The starting design was a 121-residue nanobody directed at a bacterial DUF4398 domain-containing protein. It sat against a largely helical patch of the target, with all three CDRs and part of its framework in contact. All structures and binding effects described here were computed, and none were measured.

Target sequence: MAMKKIILFLALFGFSLNTLADEVTHQLGNSGYAIREAMQAGAPRKSPASYFKALNLQNQAKKAFSNENLEMAIQVSKEAEAEAKLALKKSL

Starting design: QVQLVESGGGLVQAGGSLRLSCAASGFTYSTVLSRWYRQAPGKEREWVAAIFWRGGSKYYADSVKGRFTISRDNAKNTVYLQMNSLKPEDTAVYYCNVFVAGTPIGYPGYWGQGTQVTVSA

In silico complex, binder last:
Amino acid sequence: MAMKKIILFLALFGFSLNTLADEVTHQLGNSGYAIREAMQAGAPRKSPASYFKALNLQNQAKKAFSNENLEMAIQVSKEAEAEAKLALKKSL
Amino acid sequence: QVQLVESGGGLVQAGGSLRLSCAASGFTYSTVLSRWYRQAPGKEREWVAAIFWRGGSKYYADSVKGRFTISRDNAKNTVYLQMNSLKPEDTAVYYCNVFVAGTPIGYPGYWGQGTQVTVSA
């Protein structure tokens, strides 16, 4: 009885390291895509401060991921994405 | 040589709809980014909407969000601007701008000749 309820609860609300690592990979993809769009809109010339800050944050997020610091990787990649979107807005 | 031809402009009453088209021909390189701009008499040209051809991401100026939709048809090499709930302040010449692969970063890209949109009260 209790073991079946525990298993069902974990299946409904649980996280795993594979799930969290998949989330980091997805978020790094989002930040990478935002940086690519900013570059294509001309951000290296039109909004260099925001664009290169986004690149630096993306590299920091990748390093955090390689060191298995998954929470830092997610947070820093979200910051990279936000900065890339700001660079894009200034470049459109 | 790339040529861009806008069409679909005209006279419409406030609250009405129009669909603008931007047909591209002579492309040697892939389209990367398509944008719509507009210019009202006596005003500076302003950005309206953008679509990235990879991924299909769409962006809009605040003044048109929820009313205008940018889209593309890859087979026809054509970009569209669906304009709904039109207002007199949308009256302008609408221009298409296209950026293609291999163009230097910051270069202005290709411009069409424009199509007039007039919205009467």
């Amino acid at each position: 009885m209790a073991m079946k309820k525990i298993i069902l609860f974990l299946a409904l609300f649980g996280f795993s390291l594979n799930t969290l690592a998949d989330e980091v990979t997805h978020q790094l993809g989002n930040s990478g895509y935002a940086i690519r769009e900013a570059m294509q809109a001309g951000a290296p010339r039109k909004s260099p401060a925001s664009y290169f800050k986004a690149l630096n944050l993306q590299n920091q997020a990748k390093k955090a991921f390689s060191n298995e610091n998954l929470e830092m990787a997610i947070q820093v990649s979200k910051e990279a994405e936000a900065e890339a979107k700001l660079a894009l807005k200034k470049s459109l | 040589q790339v040529q861009l031809v806008e069409s679909g402009g005209g006279l419409v009453q406030a609250g009405g709809s129009l669909r603008l088209s931007c047909a591209a021909s002579g492309f040697t390189y892939s389209t990367v980014l398509s944008r719509w701009y507009r210019q009202a008499p006596g005003k500076e040209r302003e950005w309206v909407a953008a679509i990235f051809w990879r991924g299909g991401s769409k962006y809009y100026a605040d003044s048109v969000k929820g009313r205008f939709t940018i889209s593309r048809d890859n087979a026809k090499n054509t970009v569209y601007l669906q304009m709904n709930s039109l207002k007199p302040e949308d009256t302008a010449v609408y221009y298409c701008n296209v950026f293609v692969a291999g163009t230097p970063i910051g270069y202005p890209g290709y411009w069409g000749q424009g199509t007039q949109v007039t919205v009467s009260a």

Residues are numbered sequentially along each chain, without an antibody scheme. Binder Phe52, Arg54, Ser57 and Tyr59 in CDR2 met target Tyr33, Arg36, Glu37 and Leu88, while framework Trp47 rested on the target's terminal Leu92. In CDR1, Val32 and Leu33 covered target Gln40 and Ala41, and Ile105 in CDR3 reached target Gly42 and Arg45. This design was the initial running best.

## Mutant 1

The first edit put histidine in place of Leu33, a CDR1 residue packed against target Ala41. Computed binding went down, and the edit was dropped. No reliable pose emerged; a polar ring may be a poor partner for alanine's methyl group.

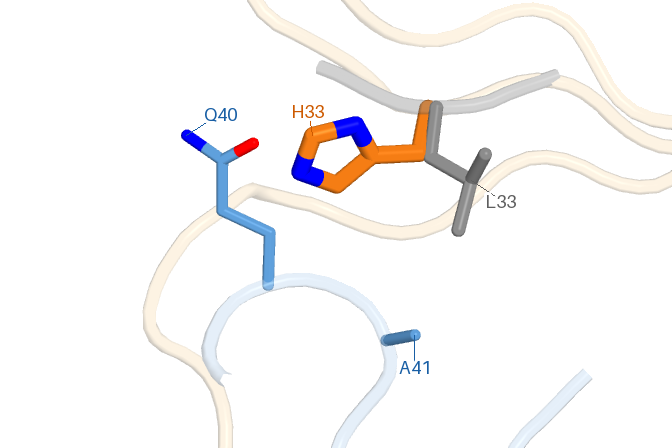
Histidine in place of Leu33 near target Gln40 and Ala41, with the old side chain gray, the new one orange and target residues blue. Only one of the repeated predictions is pictured each time, with dashes for its possible hydrogen bonds; the text goes by what most predictions agree on, which may be fewer bonds.

## Mutant 2

Alanine was tried in place of Arg35, a CDR1 residue close to the like charge of target Lys46. Computed binding fell sharply, so arginine stayed. The mutant could not be placed with confidence, suggesting that the long side chain contributed more than any repulsion cost.

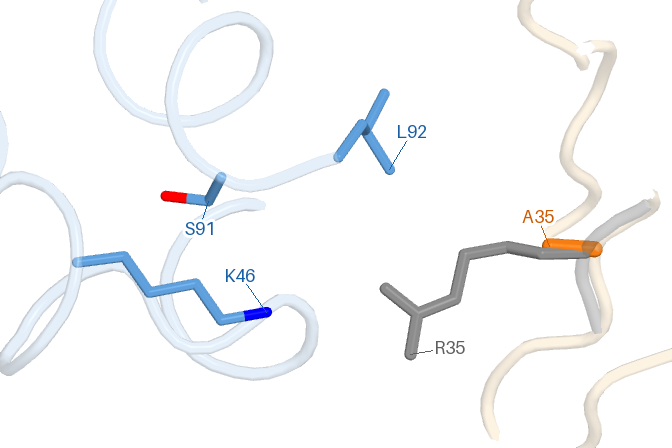
Alanine in place of Arg35, with target Lys46, Ser91 and Leu92.

## Mutant 3

This mutant had lysine in place of Arg35, again beside target Lys46. Computed binding held level, and the running best stood. Lysine also lay near Lys46, and its similar reach and charge probably let it fill the same role.

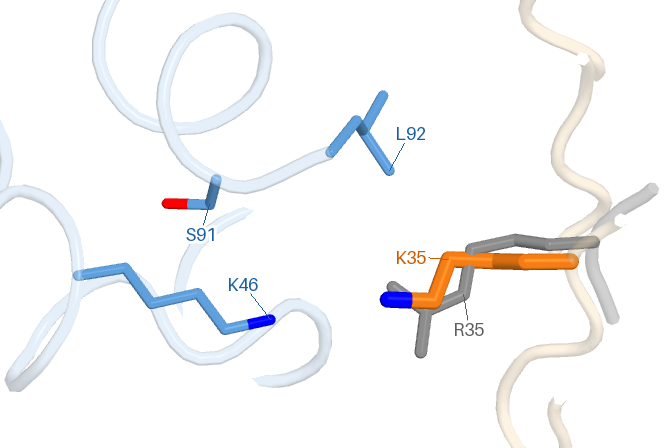
Lysine in place of Arg35, with target Lys46, Ser91 and Leu92.

## Mutant 4

Serine in place of Gly55 was combined with asparagine in place of Ile105. Gly55 in CDR2 had grazed target Tyr33, while Ile105 had packed on target Gly42 and hydrogen-bonded to Arg45 through backbone. The pair sent computed binding far down and was discarded. No dependable pose remained. Lost nonpolar packing or a less flexible CDR2 turn could have been responsible.

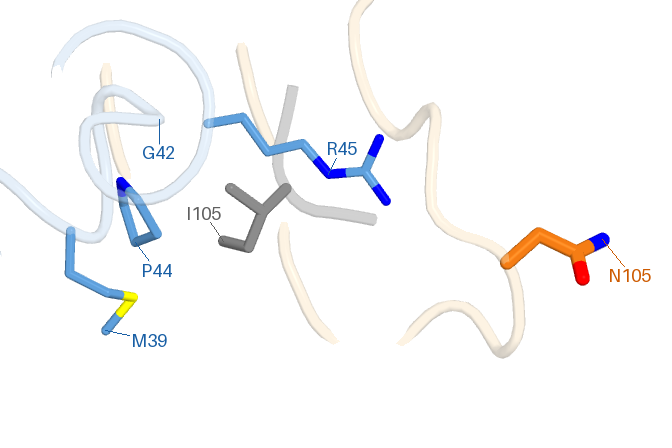
Asparagine in place of Ile105, with target Met39, Gly42, Pro44 and Arg45.

## Mutant 5

CDR2 received leucine in place of Ser57 and lysine in place of Tyr59. Both original residues had hydrogen-bonded to target Glu37; Ser57 also bonded to target Tyr33, and Tyr59 packed against Glu37, Leu88 and Leu92. Computed binding dropped steeply, and neither edit was kept. The pose became uncertain, plausibly because two hydroxyls and an aromatic surface disappeared together.

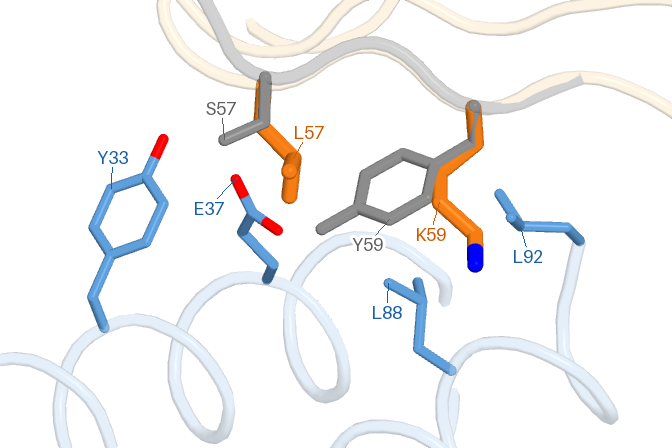
Leucine in place of Ser57 and lysine in place of Tyr59, with target Tyr33, Glu37, Leu88 and Leu92.

## Mutant 6

Leucine went in place of Gly55, which had only brushed target Tyr33. A large decrease in computed binding followed, leaving the running best unchanged. The mutant had no convincing pose, a result that glycine's faint contact did not explain.

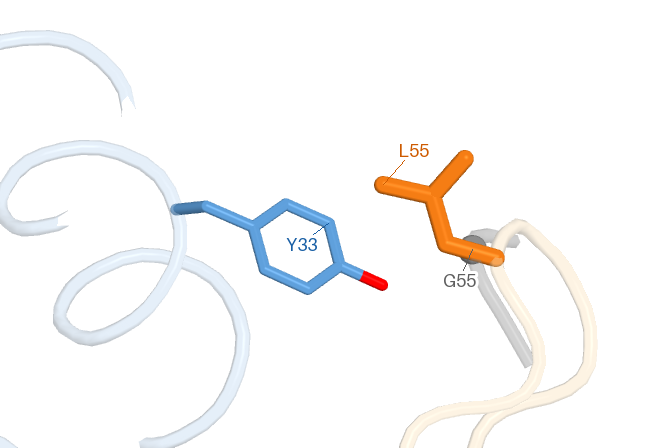
Leucine in place of Gly55, with target Tyr33.

## Mutant 7

This mutant carried proline in place of Ser30 in CDR1 and asparagine in place of Phe99 in CDR3. Ser30 had made no lasting target contact, and Phe99 had just skimmed target Gln40. Computed binding went up sharply, and the mutant became the running best.

Neither new residue touched the target steadily, so contacts did not account for the gain. Proline may have stiffened CDR1, or removing the bulky ring may have let CDR3 settle, but the edits were never separated.

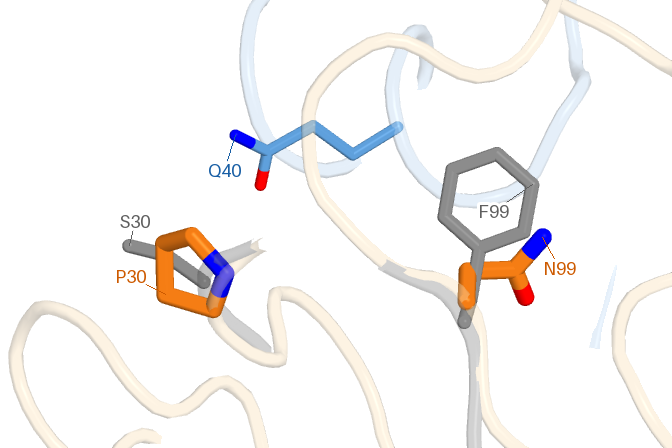
Proline in place of Ser30 and asparagine in place of Phe99, with target Gln40.

## Mutant 8

Leucine in place of Gly55 was tested on the new running best, where glycine still grazed target Tyr33. This time computed binding was about level, and the edit was not adopted. Leucine packed against Tyr33 with no evident benefit. The contrast with mutant 6 suggested that tolerance here depended on the rest of the binder.

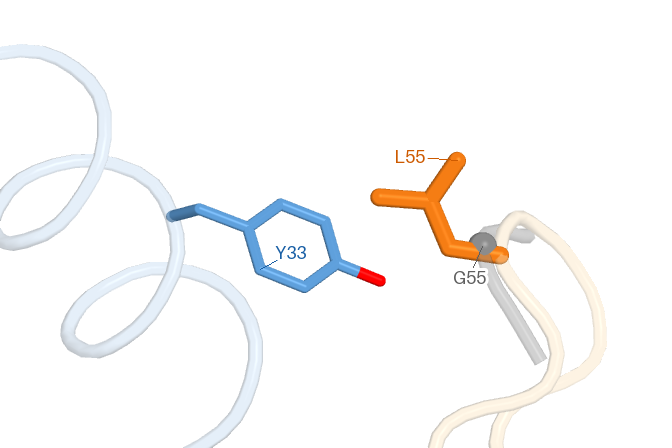
Leucine in place of Gly55 on the Pro30 and Asn99 background, with target Tyr33.

## Mutant 9

The edit was leucine in place of Phe52, whose CDR2 ring lay against target Glu37, Gln40 and Leu88. Computed binding went far down, and phenylalanine was retained. No reliable pose was found. Leucine is also hydrophobic, but probably lacked the broad, flat face needed to span these residues.

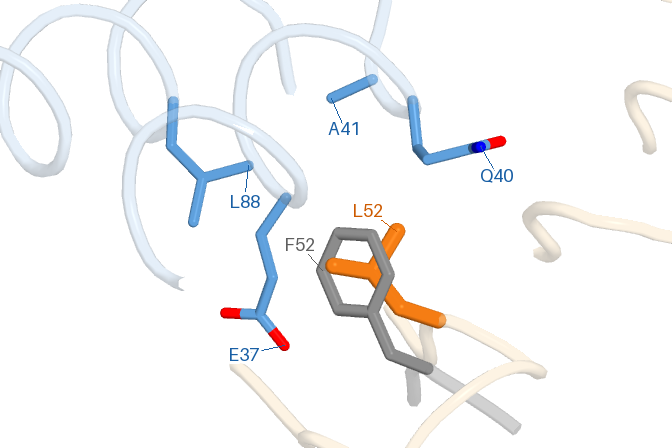
Leucine in place of Phe52, with target Glu37, Gln40, Ala41 and Leu88.

## Mutant 10

Alanine in place of Arg35 was revisited, with the arginine now packing on target Leu92 as well as lying near Lys46. Again computed binding fell heavily, and the edit was rejected. The pose was uncertain. Together with the tolerated lysine, this pointed to a need for length, positive charge or both.

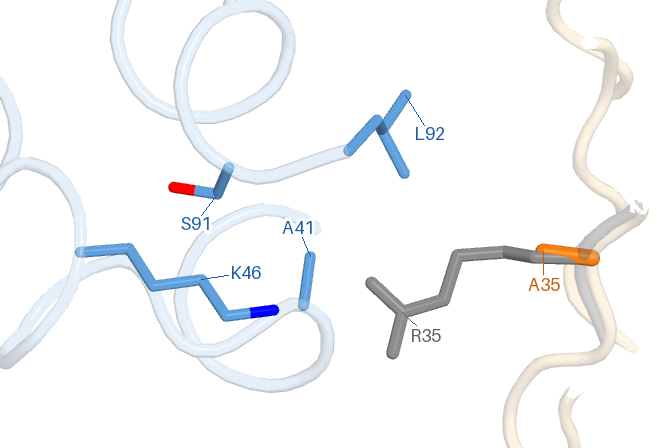
Alanine in place of Arg35, with target Ala41, Lys46, Ser91 and Leu92.

## Mutant 11

Serine was put in place of Tyr107, a CDR3 residue with no steady target contact. Computed binding hardly moved, and tyrosine stayed. Serine made no lasting contact either, so the position apparently contributed little in this background.

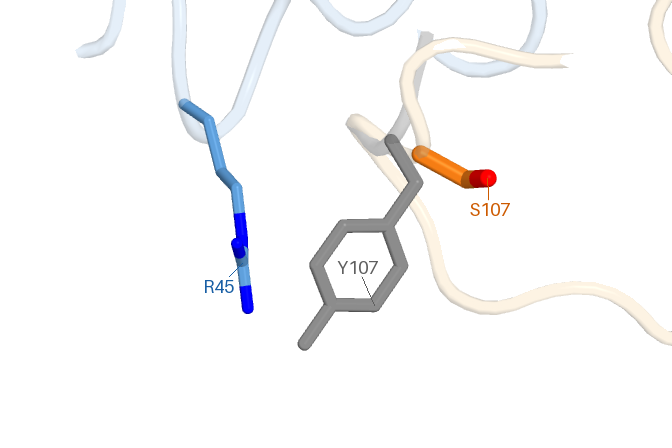
Serine in place of Tyr107, with target Arg45.

## Mutant 12

CDR3 took leucine in place of Gly106, which had lightly touched target Gly42 and Arg45. Computed binding remained about the same, and the edit was set aside.

Leucine only grazed Arg45. Elsewhere, binder Arg35 gained a hydrogen bond to the backbone of target Ser91, and Tyr107 settled on target Met39 and Gln40. Binder Ala50 and Ile105 lost their packing on target Leu92 and Pro44, respectively, so gains and losses may have cancelled.

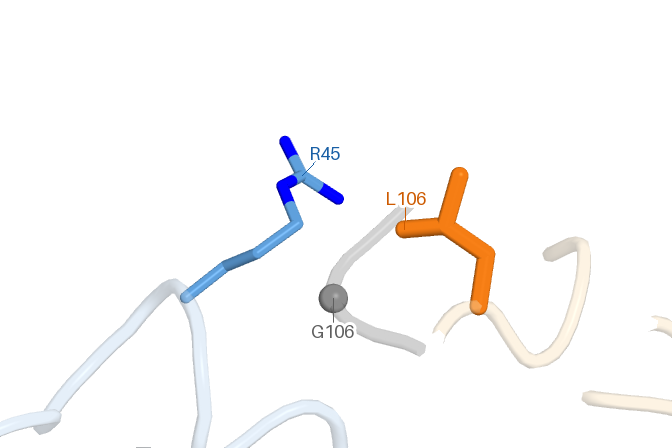
Leucine in place of Gly106, with target Arg45.

## Mutant 13

Glutamate was introduced in place of Gly109, a CDR3 residue without a steady target contact. Computed binding went up, and this mutant became the running best, carrying Pro30 and Asn99 with it.

Glu109 formed a salt bridge with target Lys46, which likely offset the repulsion between that lysine and binder Arg35. Arg35 gained hydrogen bonds to the backbone of target Ala41 and Ser91, and framework Tyr37 packed on target Leu92. As in mutant 12, Ala50 and Ile105 gave up their packing on target Leu92 and Pro44.

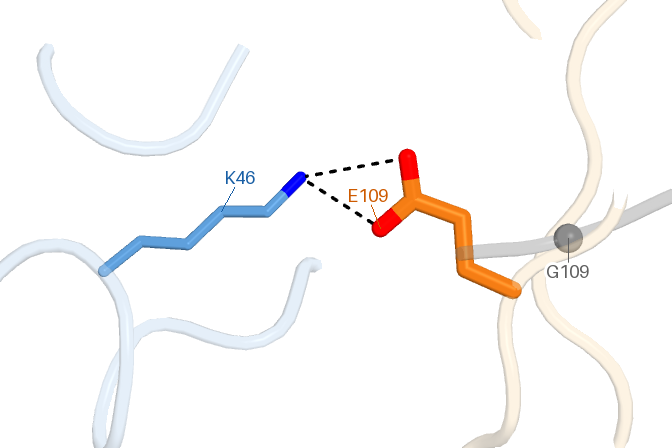
Glutamate in place of Gly109, with target Lys46.

## Mutant 14

Leucine went in place of Tyr107, which in the running best now rested on target Met39 and Gln40. The result was a large fall in computed binding, and tyrosine was kept. Leucine touched the same two residues, but binder Tyr37 lost its contact with target Leu92. Once engaged, position 107 seemed to need more than a hydrophobic side chain.

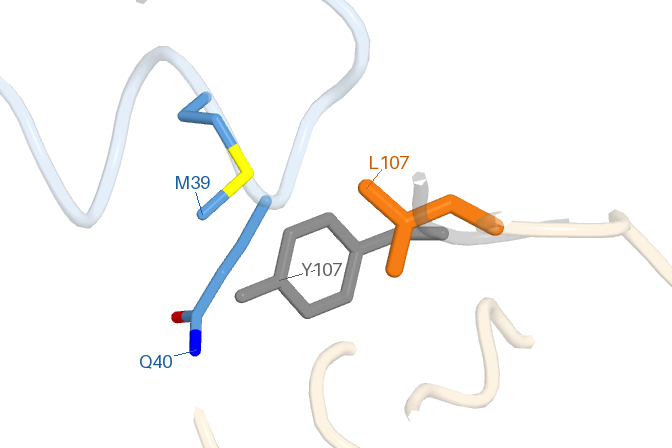
Leucine in place of Tyr107, with target Met39 and Gln40.

## Mutant 15

Serine in place of Gly55, at the edge of target Tyr33, was paired with phenylalanine in place of Tyr107, on target Met39 and Gln40. Computed binding went down steeply, and both edits were dropped. With no trustworthy pose, the contacts could not show which edit mattered.

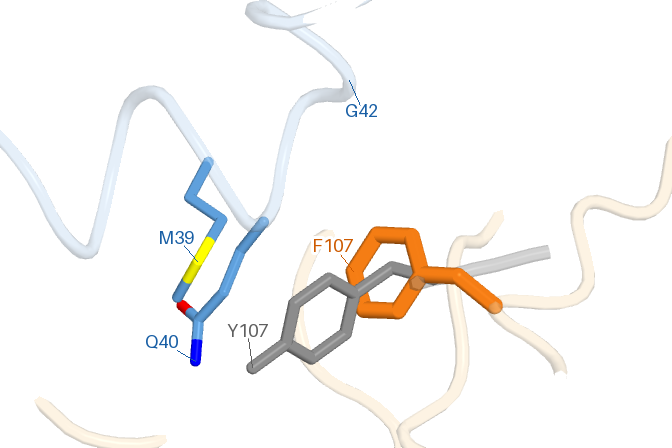
Phenylalanine in place of Tyr107, with target Met39, Gln40 and Gly42.

## Mutant 16

Glutamine in place of Ala101, a CDR3 residue without lasting target contact, accompanied phenylalanine in place of Tyr107, which lay on target Met39 and Gln40. Computed binding was far lower, and the running best stood.

The binder adopted a different pose, with Gln101 making a backbone hydrogen bond to target Lys62 and Phe107 packing on target Leu28, Lys62 and Phe65. These contacts apparently did not compensate for the original arrangement.

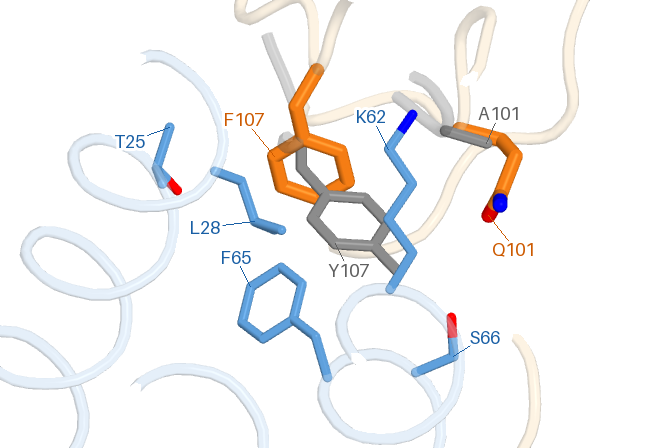
Glutamine in place of Ala101 and phenylalanine in place of Tyr107, with target Leu28, Lys62 and Phe65.

## Mutant 17

Two hydroxyls were removed, with phenylalanine in place of both Tyr29 and Tyr107. Tyr29 in CDR1 had no steady target contact, whereas Tyr107 covered target Met39 and Gln40. Computed binding dropped sharply, and neither edit advanced.

The pose again differed. Phe29 made no lasting contact, while Phe107 lay on target Thr25, Leu28, Lys62 and Phe65, implicating the shared edit at position 107.

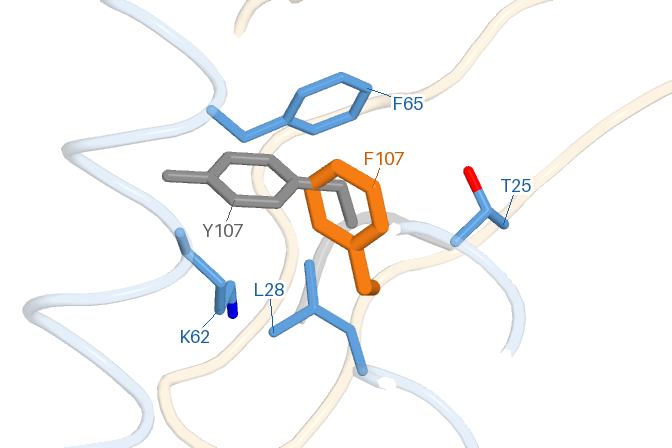
Phenylalanine in place of Tyr107, with target Thr25, Leu28, Lys62 and Phe65.

## Mutant 18

This mutant had asparagine in place of Ala50 and glutamine in place of Asn99. Ala50 in CDR2 had grazed target Leu92, and Asn99 now brushed target Gln40 and Ala41. Down went computed binding, by a wide margin, and the pair was discarded. No reliable pose emerged. Both side chains had grown, so crowding was possible at either site.

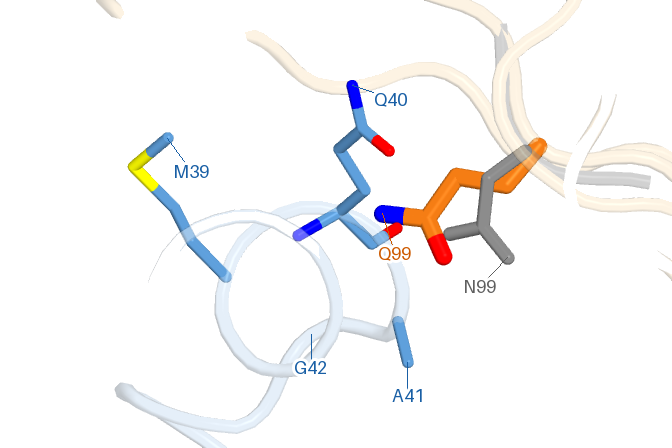
Glutamine in place of Asn99, with target Met39, Gln40, Ala41 and Gly42.

## Mutant 19

Phenylalanine in place of Tyr107 was tested alone, removing only the hydroxyl from the ring on target Met39 and Gln40. Computed binding fell far below that of the running best, and tyrosine remained.

The pose shifted, Phe107 moved onto target Thr25, Leu28, Lys62 and Phe65, and binder Arg35 lost its hydrogen bond to the backbone of target Ala41. This edit alone could therefore account for the losses in mutants 15 to 17. Since leucine also fared poorly, the hydroxyl probably helped hold this arrangement, although no hydrogen-bond partner was identified.

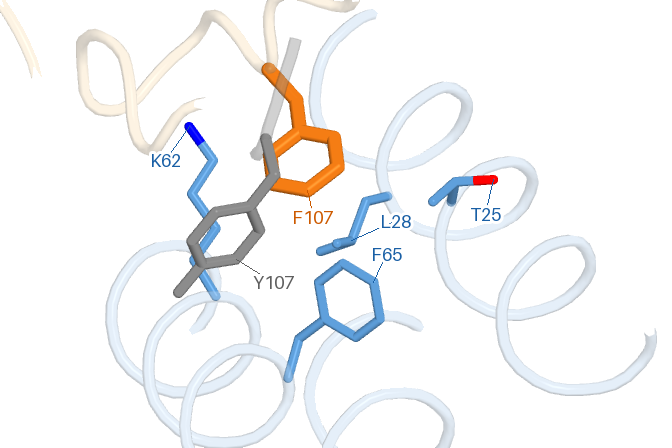
Phenylalanine in place of Tyr107 as a single edit, with target Thr25, Leu28, Lys62 and Phe65.

## The final design and the target's preferences

Mutant 13 was the best overall, with proline in place of Ser30, asparagine in place of Phe99 and glutamate in place of Gly109. Its computed binding was far above that of the starting design, and its modelled interface was moderately confident.

Final design: QVQLVESGGGLVQAGGSLRLSCAASGFTYPTVLSRWYRQAPGKEREWVAAIFWRGGSKYYADSVKGRFTISRDNAKNTVYLQMNSLKPEDTAVYYCNVNVAGTPIGYPEYWGQGTQVTVSA

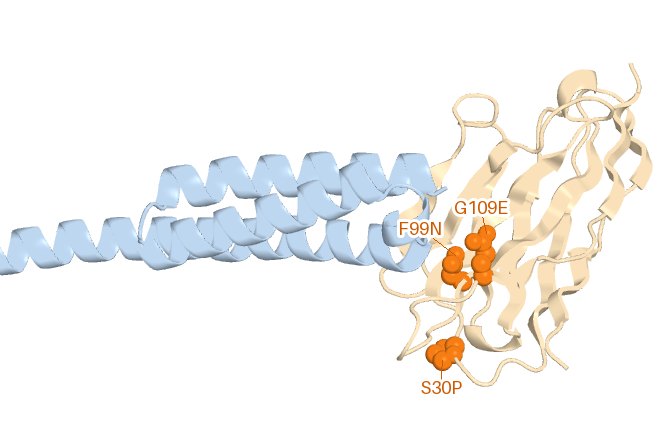
The whole final complex, with the target pale blue, the binder pale orange and side chains that differ from the start as orange spheres.

The predictions favored an aromatic ring at binder position 52 over target Glu37 and Leu88, and nonpolar leucine at 33 against target Ala41. They also favored keeping the hydroxyl-bearing Ser57 and Tyr59, tested only together, around target Tyr33 and Glu37. Binder Tyr37, Trp47 and Tyr59 supplied aromatic packing around target Leu92.

Near target Lys46, the predictions preferred a long, basic residue at binder position 35 and an acidic partner at 109. With that salt bridge present, they favored tyrosine at 107 over target Met39 and Gln40. Pro30 and Asn99 were favored as a pair, for reasons the contacts left open.

The predictions argued against histidine at 33, against shrinking Phe52, against trimming Arg35 to alanine merely to remove a like charge, and against leucine or phenylalanine at 107 once the tyrosine was engaged. Added bulk at 55 or 106 brought no computed gain.